# Side-chain edits to a minibinder for a Niabella peptidyl-prolyl cis-trans isomerase

Target sequence: MFYEIVNAGTGAAPTGSSTLTVKYIAYYMNGSPYDSTYAAYPDGVTTPPLNQLIPGWQQGLPKIKEGGQIRLIIPSSLAYGCNPNGGVLANQPLYFNIQLVKVGN

Starting binder sequence: GIVFNITLRSSFSSIEFTAEDFVGNYIRDDDGSVKISLKYENKETGKFLEFTFDGYAVDEEEDKILFEELVDSFLELIQ

Structure prediction before any mutation:
Amino acid sequence: MFYEIVNAGTGAAPTGSSTLTVKYIAYYMNGSPYDSTYAAYPDGVTTPPLNQLIPGWQQGLPKIKEGGQIRLIIPSSLAYGCNPNGGVLANQPLYFNIQLVKVGN
Amino acid sequence: GIVFNITLRSSFSSIEFTAEDFVGNYIRDDDGSVKISLKYENKETGKFLEFTFDGYAVDEEEDKILFEELVDSFLELIQ
């Protein structure tokens, strides 16, 4: 997995049991959006605990704190690599740009 | 869209290959920093595509496989 820390943040550090409020865009290498929070959720979304999210997020989000931003290139094996309905999608890396708005401990 | 930058080669922890109209570079330093550059230009059609990434890698062997996945996905776009 590749990552770039855009902003380290200053608030609480996420743990495996943390629920998170995030704003993100996920897209393919061609720049096409795969998933996004912006239009539907301008304040972001609150997640289940981090240990229930995809392995790529579990590895990436602890590198920043609340208020931070991280970019991830996640291999298919650390994302949804076993999705039979998205064969080409399941075998592609995903690019994530994630703002960590809140850490709920 | 993805924002792109030119990759600089600074060490030989790297993967490089070339084909007509395509250049791919992967450079990894001992501190885990990585620079990735994929560039395609068809001079007859003017079709141009470029991807760059400047950041860090978690694991060397899995990162080489990830770079190959990036190359394969990029090559599908220039079909």

The site on this Niabella isomerase is largely hydrophobic, comprising the target's N-terminal residues Met1 to Glu4, together with Met29, Asn30, Ile73, Pro75, Pro93 and Tyr95. The 79-residue binder meets it with strand and helix side chains, while its loop residues Tyr56 and Val58 form backbone hydrogen bonds with target Tyr3 and Met1, respectively. All structures and effects come from computational prediction, and none is confirmed by experiment.

Each variant is built on the running best, initially the starting binder, and compared with it. Edit names refer to binder residues.

## D63L

Asp63, in the binder's helix, rests against target Phe2. With leucine here, the predicted effect is negative. The complex has no reliable modelled arrangement, so contacts cannot explain the result, although the position may need a polar side chain.

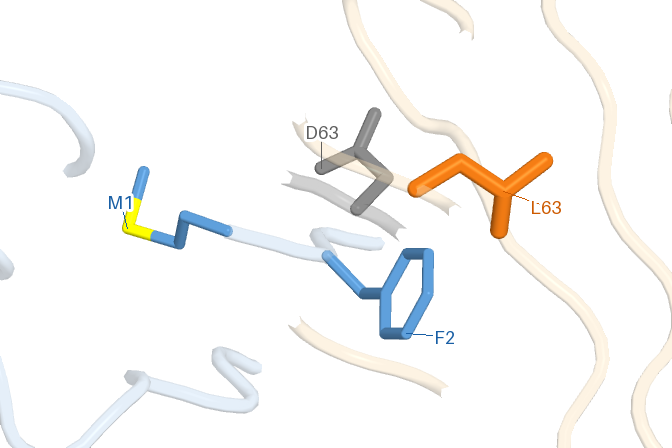
D63L beside target Met1 and Phe2, with the old side chain in gray, the new one in orange and target residues in blue. Here and below, any dashes link polar atoms that lie close in one sampled model; some don't hold up in repeat predictions, and the text doesn't count them.

## Y26Q

Binder Tyr26 reaches target Phe2 from the third strand. The glutamine variant is predicted to bind more weakly. Its placement on the target is uncertain, but a polar amide is plausibly a poorer partner than tyrosine for a phenyl ring.

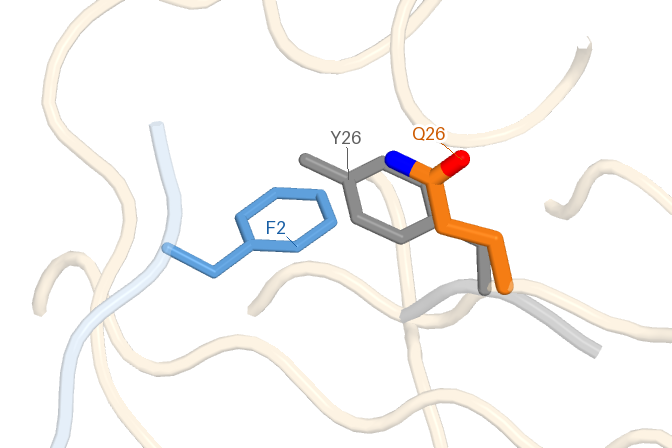
Y26Q near target Phe2.

## L70I

Leu70, in the binder's helix, contacts target Phe2, Met29, Ile73 and Pro93. Changing it to isoleucine is expected to enhance affinity greatly, and L70I becomes the running best. Ile70 gives up Pro93 and retains the other partners. Since both residues are hydrophobic and equal in size, the gain probably reflects shape, with branching near the backbone fitting this patch better.

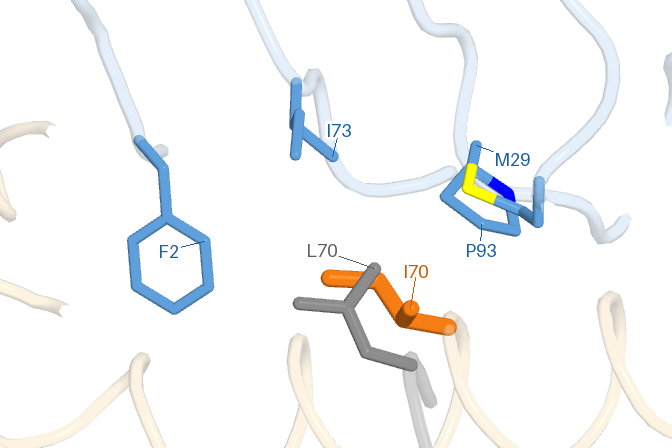
L70I among target Phe2, Met29, Ile73 and Pro93.

## E50G

Glu50, on the binder's fifth strand, only grazes target Met29, Asn30 and Gly31. With glycine, the modelled interaction gets stronger, and the running best becomes L70I/E50G. Gly50 keeps just a marginal contact with Asn30. Removing a charged side chain that has no clear partner may ease the approach to this target loop.

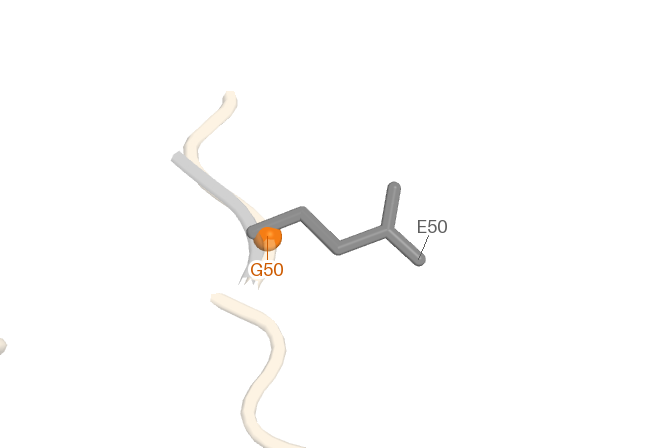
E50G, with no target residue close enough to be drawn.

## L66F

Binder Leu66 lies in the helix against target Met1, Phe2, Ile73 and Pro75. Phenylalanine is expected to reduce affinity, so leucine stays. The ring additionally reaches target Ile74, and binder Phe53 gains target Glu4, but binder Phe51 loses target Asn30 and binder Asp63 loses target Phe2. The larger side chain seems to disturb its neighbours' packing.

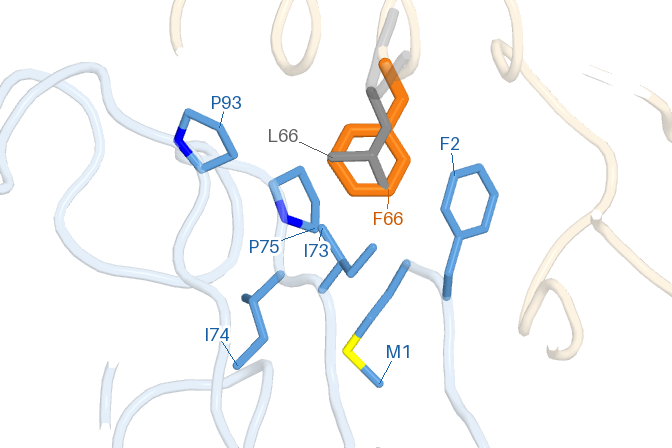
L66F with target Met1, Phe2, Ile73, Ile74, Pro75 and Pro93.

## A57E

Ala57, in the loop before the binder's helix, touches target Phe2. The glutamate variant is predicted to bind more tightly, making L70I/E50G/A57E the running best. Glu57 still contacts Phe2, while binder Asp63 now lies against target Met1 and hydrogen-bonds to its backbone. The benefit may be indirect, through the way the loop settles around the target's N-terminus.

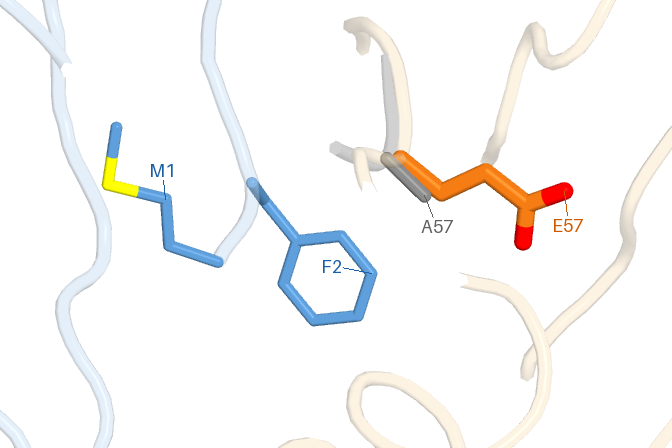
A57E beside target Met1 and Phe2.

## R9N

Arg9, on the binder's first strand, has no persistent contact with the target. Asparagine leaves predicted affinity essentially unchanged and is not adopted. It makes no lasting contact either, consistent with a position outside the interface.

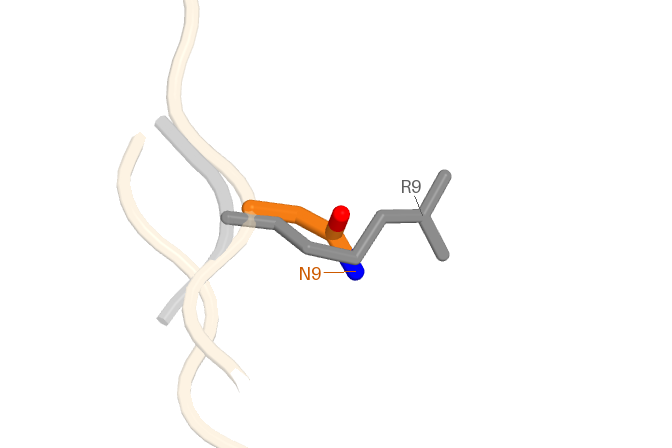
R9N, with no target residue near enough to be shown.

## L66F on the L70I/E50G/A57E background

Binder Leu66 still contacts target Met1, Phe2, Ile73 and Pro75 when phenylalanine is tried in this background. The predicted effect is strongly negative, and the edit is dropped. As before, the ring adds target Ile74, binder Phe53 gains target Glu4, and binder Phe51 loses target Asn30. This time binder Ile70 also separates from target Met29, suggesting that the added bulk compromises packing farther along the helix.

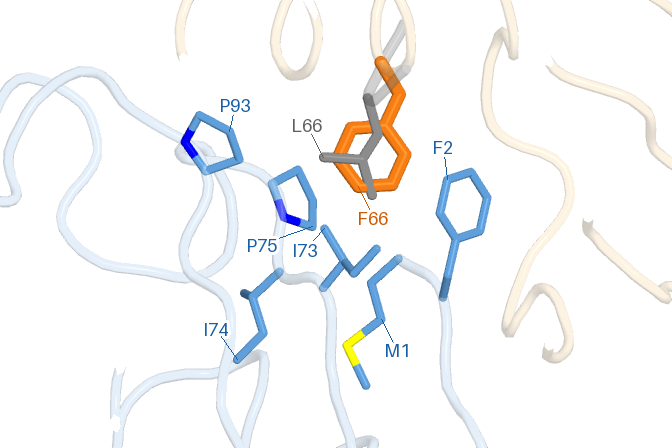
L66F in the A57E-containing binder, with target Met1, Phe2, Ile73, Ile74, Pro75 and Pro93.

## V58E

Binder Val58 lies against target Met1 and Tyr3 and shares a backbone hydrogen bond with Met1. The modelled interaction is about as strong with glutamate, and valine is retained. Glu58 preserves these contacts and adds a salt bridge to target Lys63. That pairing may only repay the cost of drawing charged groups out of water, while the backbone bond needs no particular side chain.

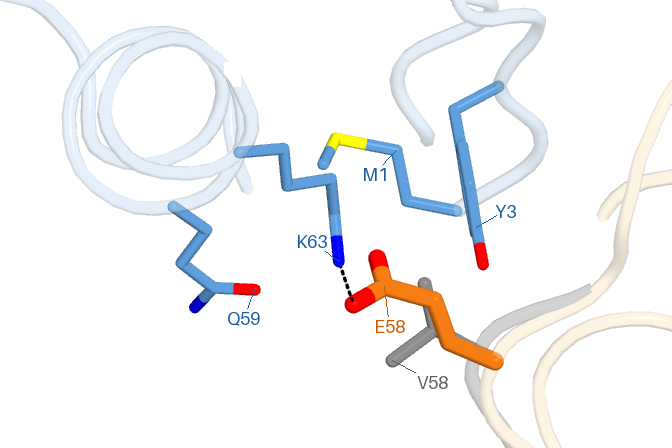
V58E with target Met1, Tyr3, Gln59 and Lys63.

## R28L

Arg28, on the binder's third strand, makes no sustained target contact. Leucine is expected to reduce affinity and is not kept. It also stays clear of the target, yet binder Asp63 loses its packing and hydrogen bond with target Met1, while binder Phe53 gains target Glu4. The effect is presumably indirect, perhaps arising within the binder's own fold.

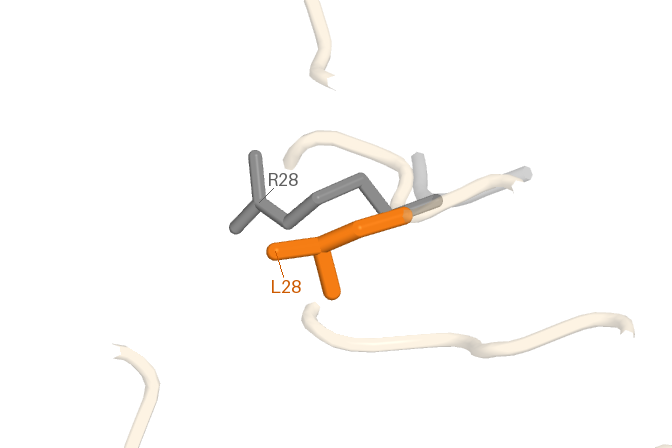
R28L, with no target residue within drawing range.

## E57P

Binder Glu57 contacts target Phe2 from the loop. With proline, the modelled interaction gets weaker, so glutamate stays. Pro57 still touches Phe2, but binder Phe51 loses target Met29 and Asn30, and binder Asp63 loses its hydrogen bond to target Met1. Binder Phe53 gains target Glu4 and Arg71, and binder Glu69 gains target Pro75. Proline's constrained backbone may shift how the whole binder sits.

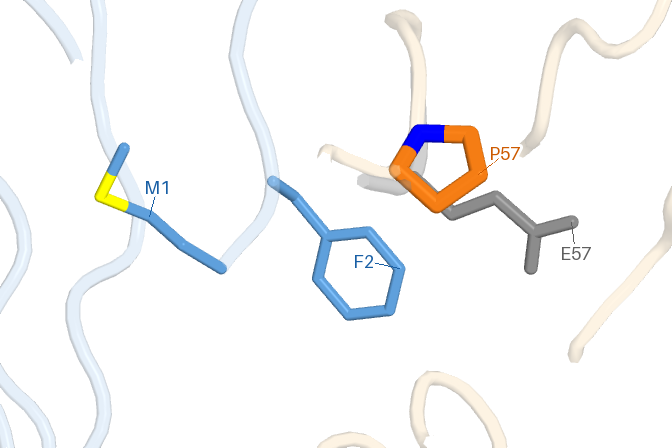
E57P beside target Met1 and Phe2.

## E57D

Aspartate shortens binder Glu57, which rests on target Phe2, while preserving its charge. This variant is predicted to bind more weakly and is set aside. The Phe2 contact survives, but binder Asp63 lets go of target Met1, and binder Ser73 loses its hydrogen bond to target Gln92. Negative charge alone therefore seems insufficient, and glutamate's length or backbone preference may matter.

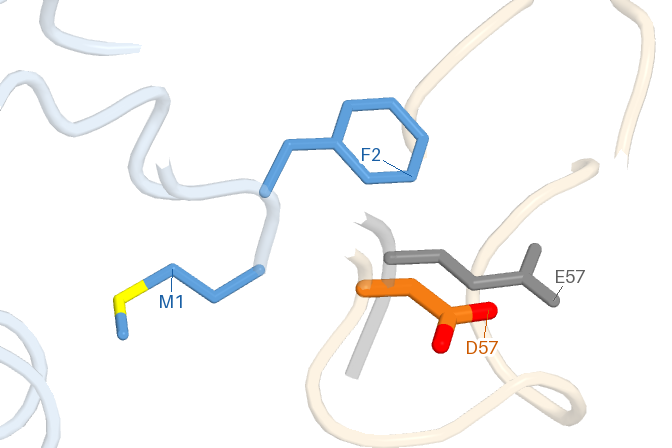
E57D beside target Met1 and Phe2.

## L66M

Methionine replaces binder Leu66 against target Met1, Phe2, Ile73 and Pro75. The predicted effect is negative, leaving the running best unchanged. Met66 has the same partners, but binder Asp63 loses its packing and hydrogen bond with target Met1. Together with the phenylalanine variants, this suggests that leucine's compact, branched shape matters beyond its hydrophobicity.

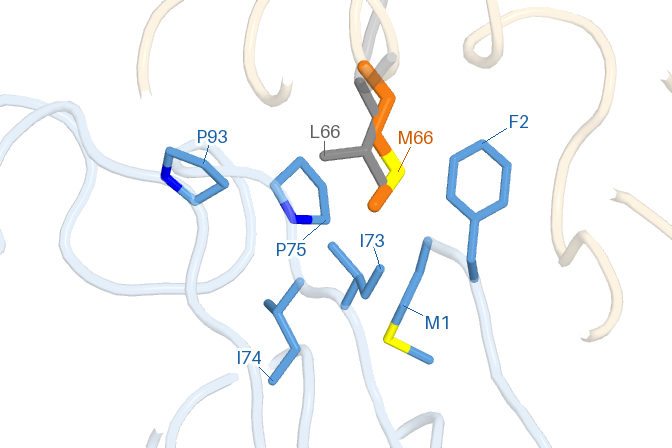
L66M with target Met1, Phe2, Ile73, Ile74, Pro75 and Pro93.

## E76P

Glu76, near the end of the binder's helix, just brushes target Gln92. Proline is expected to reduce affinity sharply and is rejected. Pro76 has no stable target contact, binder Leu49 and Phe51 both lose target Asn30, and the hydrogen bond from binder Ser73 to Gln92 disappears, although binder Phe53 gains target Glu4. Proline cannot donate a backbone hydrogen bond and probably distorts the helix.

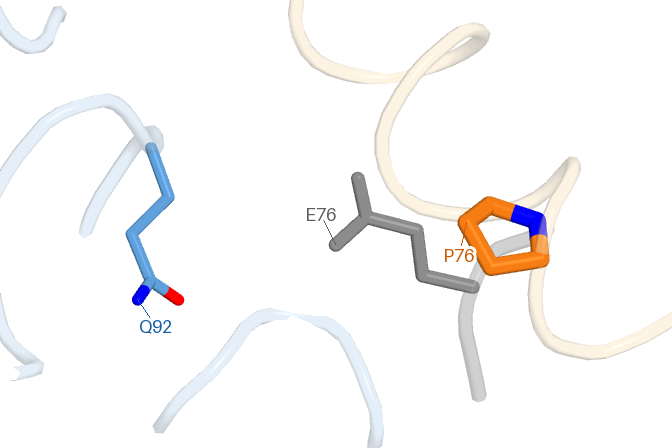
E76P near target Gln92.

## F74I

Binder Phe74 sits in the helix against target Met29. With isoleucine, the modelled interaction gets much weaker, so phenylalanine remains. Ile74 still reaches Met29, but binder Leu77 no longer does, and binder Phe51 loses target Asn30. New contacts, from binder Phe53 to target Glu4 and Arg71 and from binder Ile70 to target Pro93, do not compensate. The ring may support the surrounding side chains that face the target's Met29 loop.

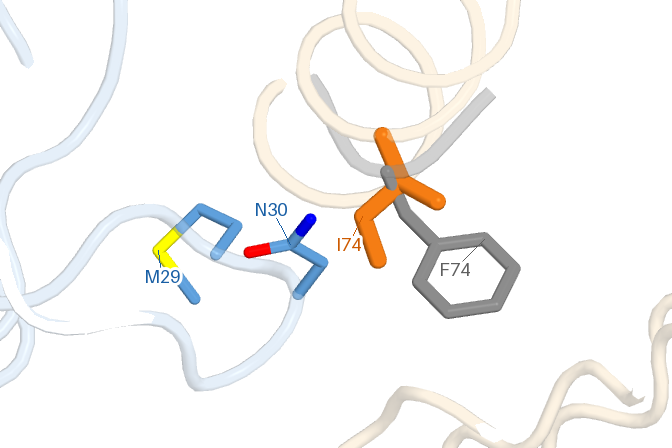
F74I near target Met29 and Asn30.

## F51R

Phe51, on the binder's fifth strand, covers target Met29, Asn30, Ile73 and Tyr95. The arginine variant is predicted to bind far more weakly and is discarded. Arg51 touches only target Asn30 and Gly31, and the rest of the interface rearranges. Binder Tyr26 and Glu57 leave target Phe2, Glu57 hydrogen-bonds to the target's Met1 backbone, and binder Phe53 exchanges target Tyr3 for Met29. A charged side chain is probably ill suited to the nonpolar surface the ring occupied.

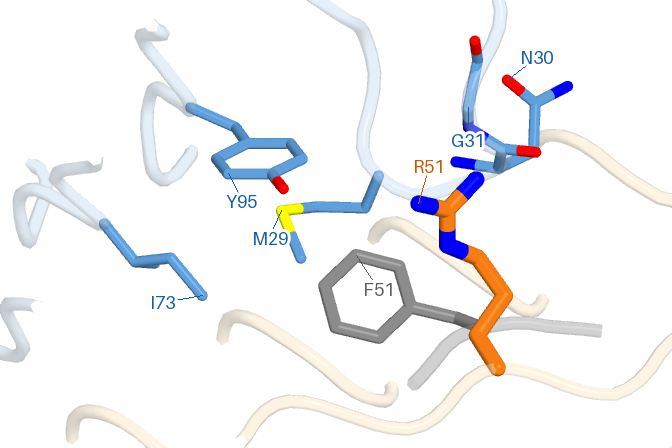
F51R with target Met29, Asn30, Gly31, Ile73 and Tyr95.

## Y26M

Methionine takes the place of binder Tyr26, which rests on target Phe2. The predicted effect is neutral, and tyrosine is kept. Met26 maintains the Phe2 contact, suggesting that a nonpolar side chain can serve without being aromatic. Binder Asp63 loses its packing and hydrogen bond with target Met1 here too, so that loss alone may not explain other variants' weaker predicted binding.

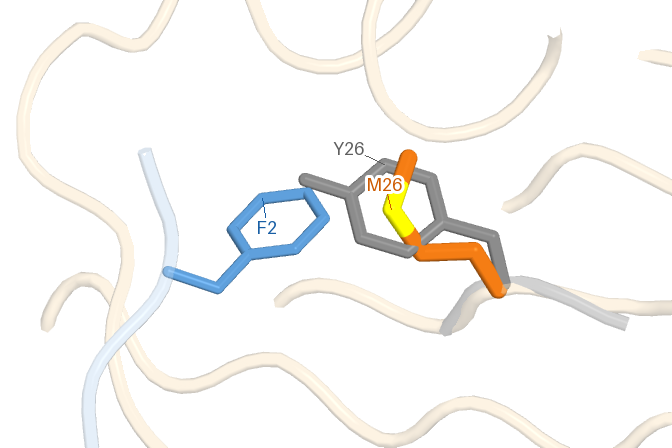
Y26M near target Phe2.

## Y26R

The same binder Tyr26, beside target Phe2, is changed to arginine. This edit is expected to reduce affinity and is not carried forward. Arg26 makes no consistent target contact, and binder Asp63 stops packing against target Met1. Across glutamine, methionine and arginine, the pattern suggests that this position needs nonpolar surface against Phe2.

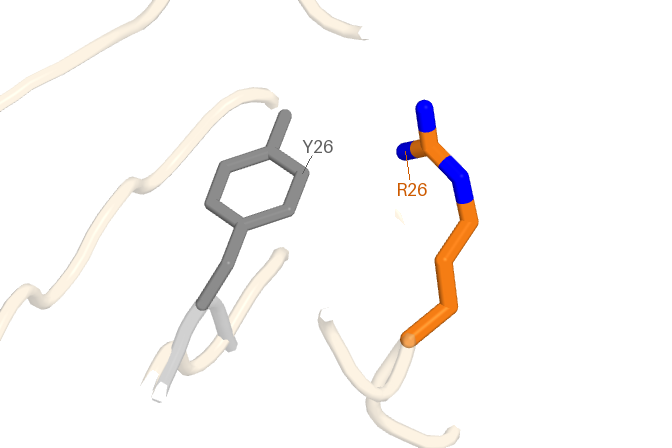
Y26R, with the old binder superposed on the new pose and no target residue close enough to be drawn.

## Overall best design

The best design is L70I/E50G/A57E. It is predicted to bind far more tightly than the starting binder, with a confidently modelled interface, and L70I provides the largest single step.

Final binder sequence: GIVFNITLRSSFSSIEFTAEDFVGNYIRDDDGSVKISLKYENKETGKFLGFTFDGYEVDEEEDKILFEEIVDSFLELIQ

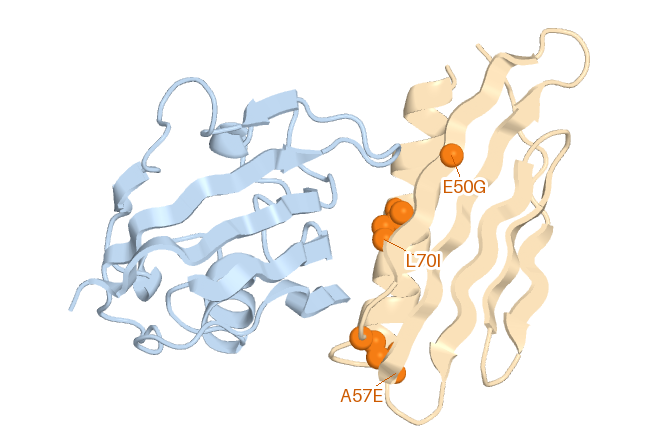
The final complex, with the target in pale blue, the binder in pale orange and the side chains changed by L70I/E50G/A57E as orange spheres.

## What the predictions favor for this target

The predictions favor closely fitted hydrophobic side chains over target Phe2, Met29, Ile73 and Tyr95. On the binder's helix, these are leucine at 66, isoleucine at 70 and phenylalanine at 74. On its strands, they are phenylalanine at 51 and tyrosine or methionine at 26. Binder Val34, Ile36, Leu49, Phe53 and Leu77 also pack against the site, but are not varied.

Around the target's N-terminus, the favored design keeps backbone hydrogen bonds from binder positions 56 and 58, with glutamate at 57 and aspartate at 63. Binder position 58 accepts valine or glutamate, and glycine is preferred to glutamate at 50. At the other edge, binder Glu69 and Ser73 hydrogen-bond to target Ser76 and Gln92, respectively.

The predictions disfavor glutamine or arginine at binder position 26, arginine at 51, phenylalanine or methionine at 66, isoleucine at 74, and leucine at 28 or 63. They also disfavor proline at 57 or 76 and shortening Glu57 to aspartate. An added contact or salt bridge does not by itself raise predicted affinity, and preserving the fit of the surrounding residues appears to matter more.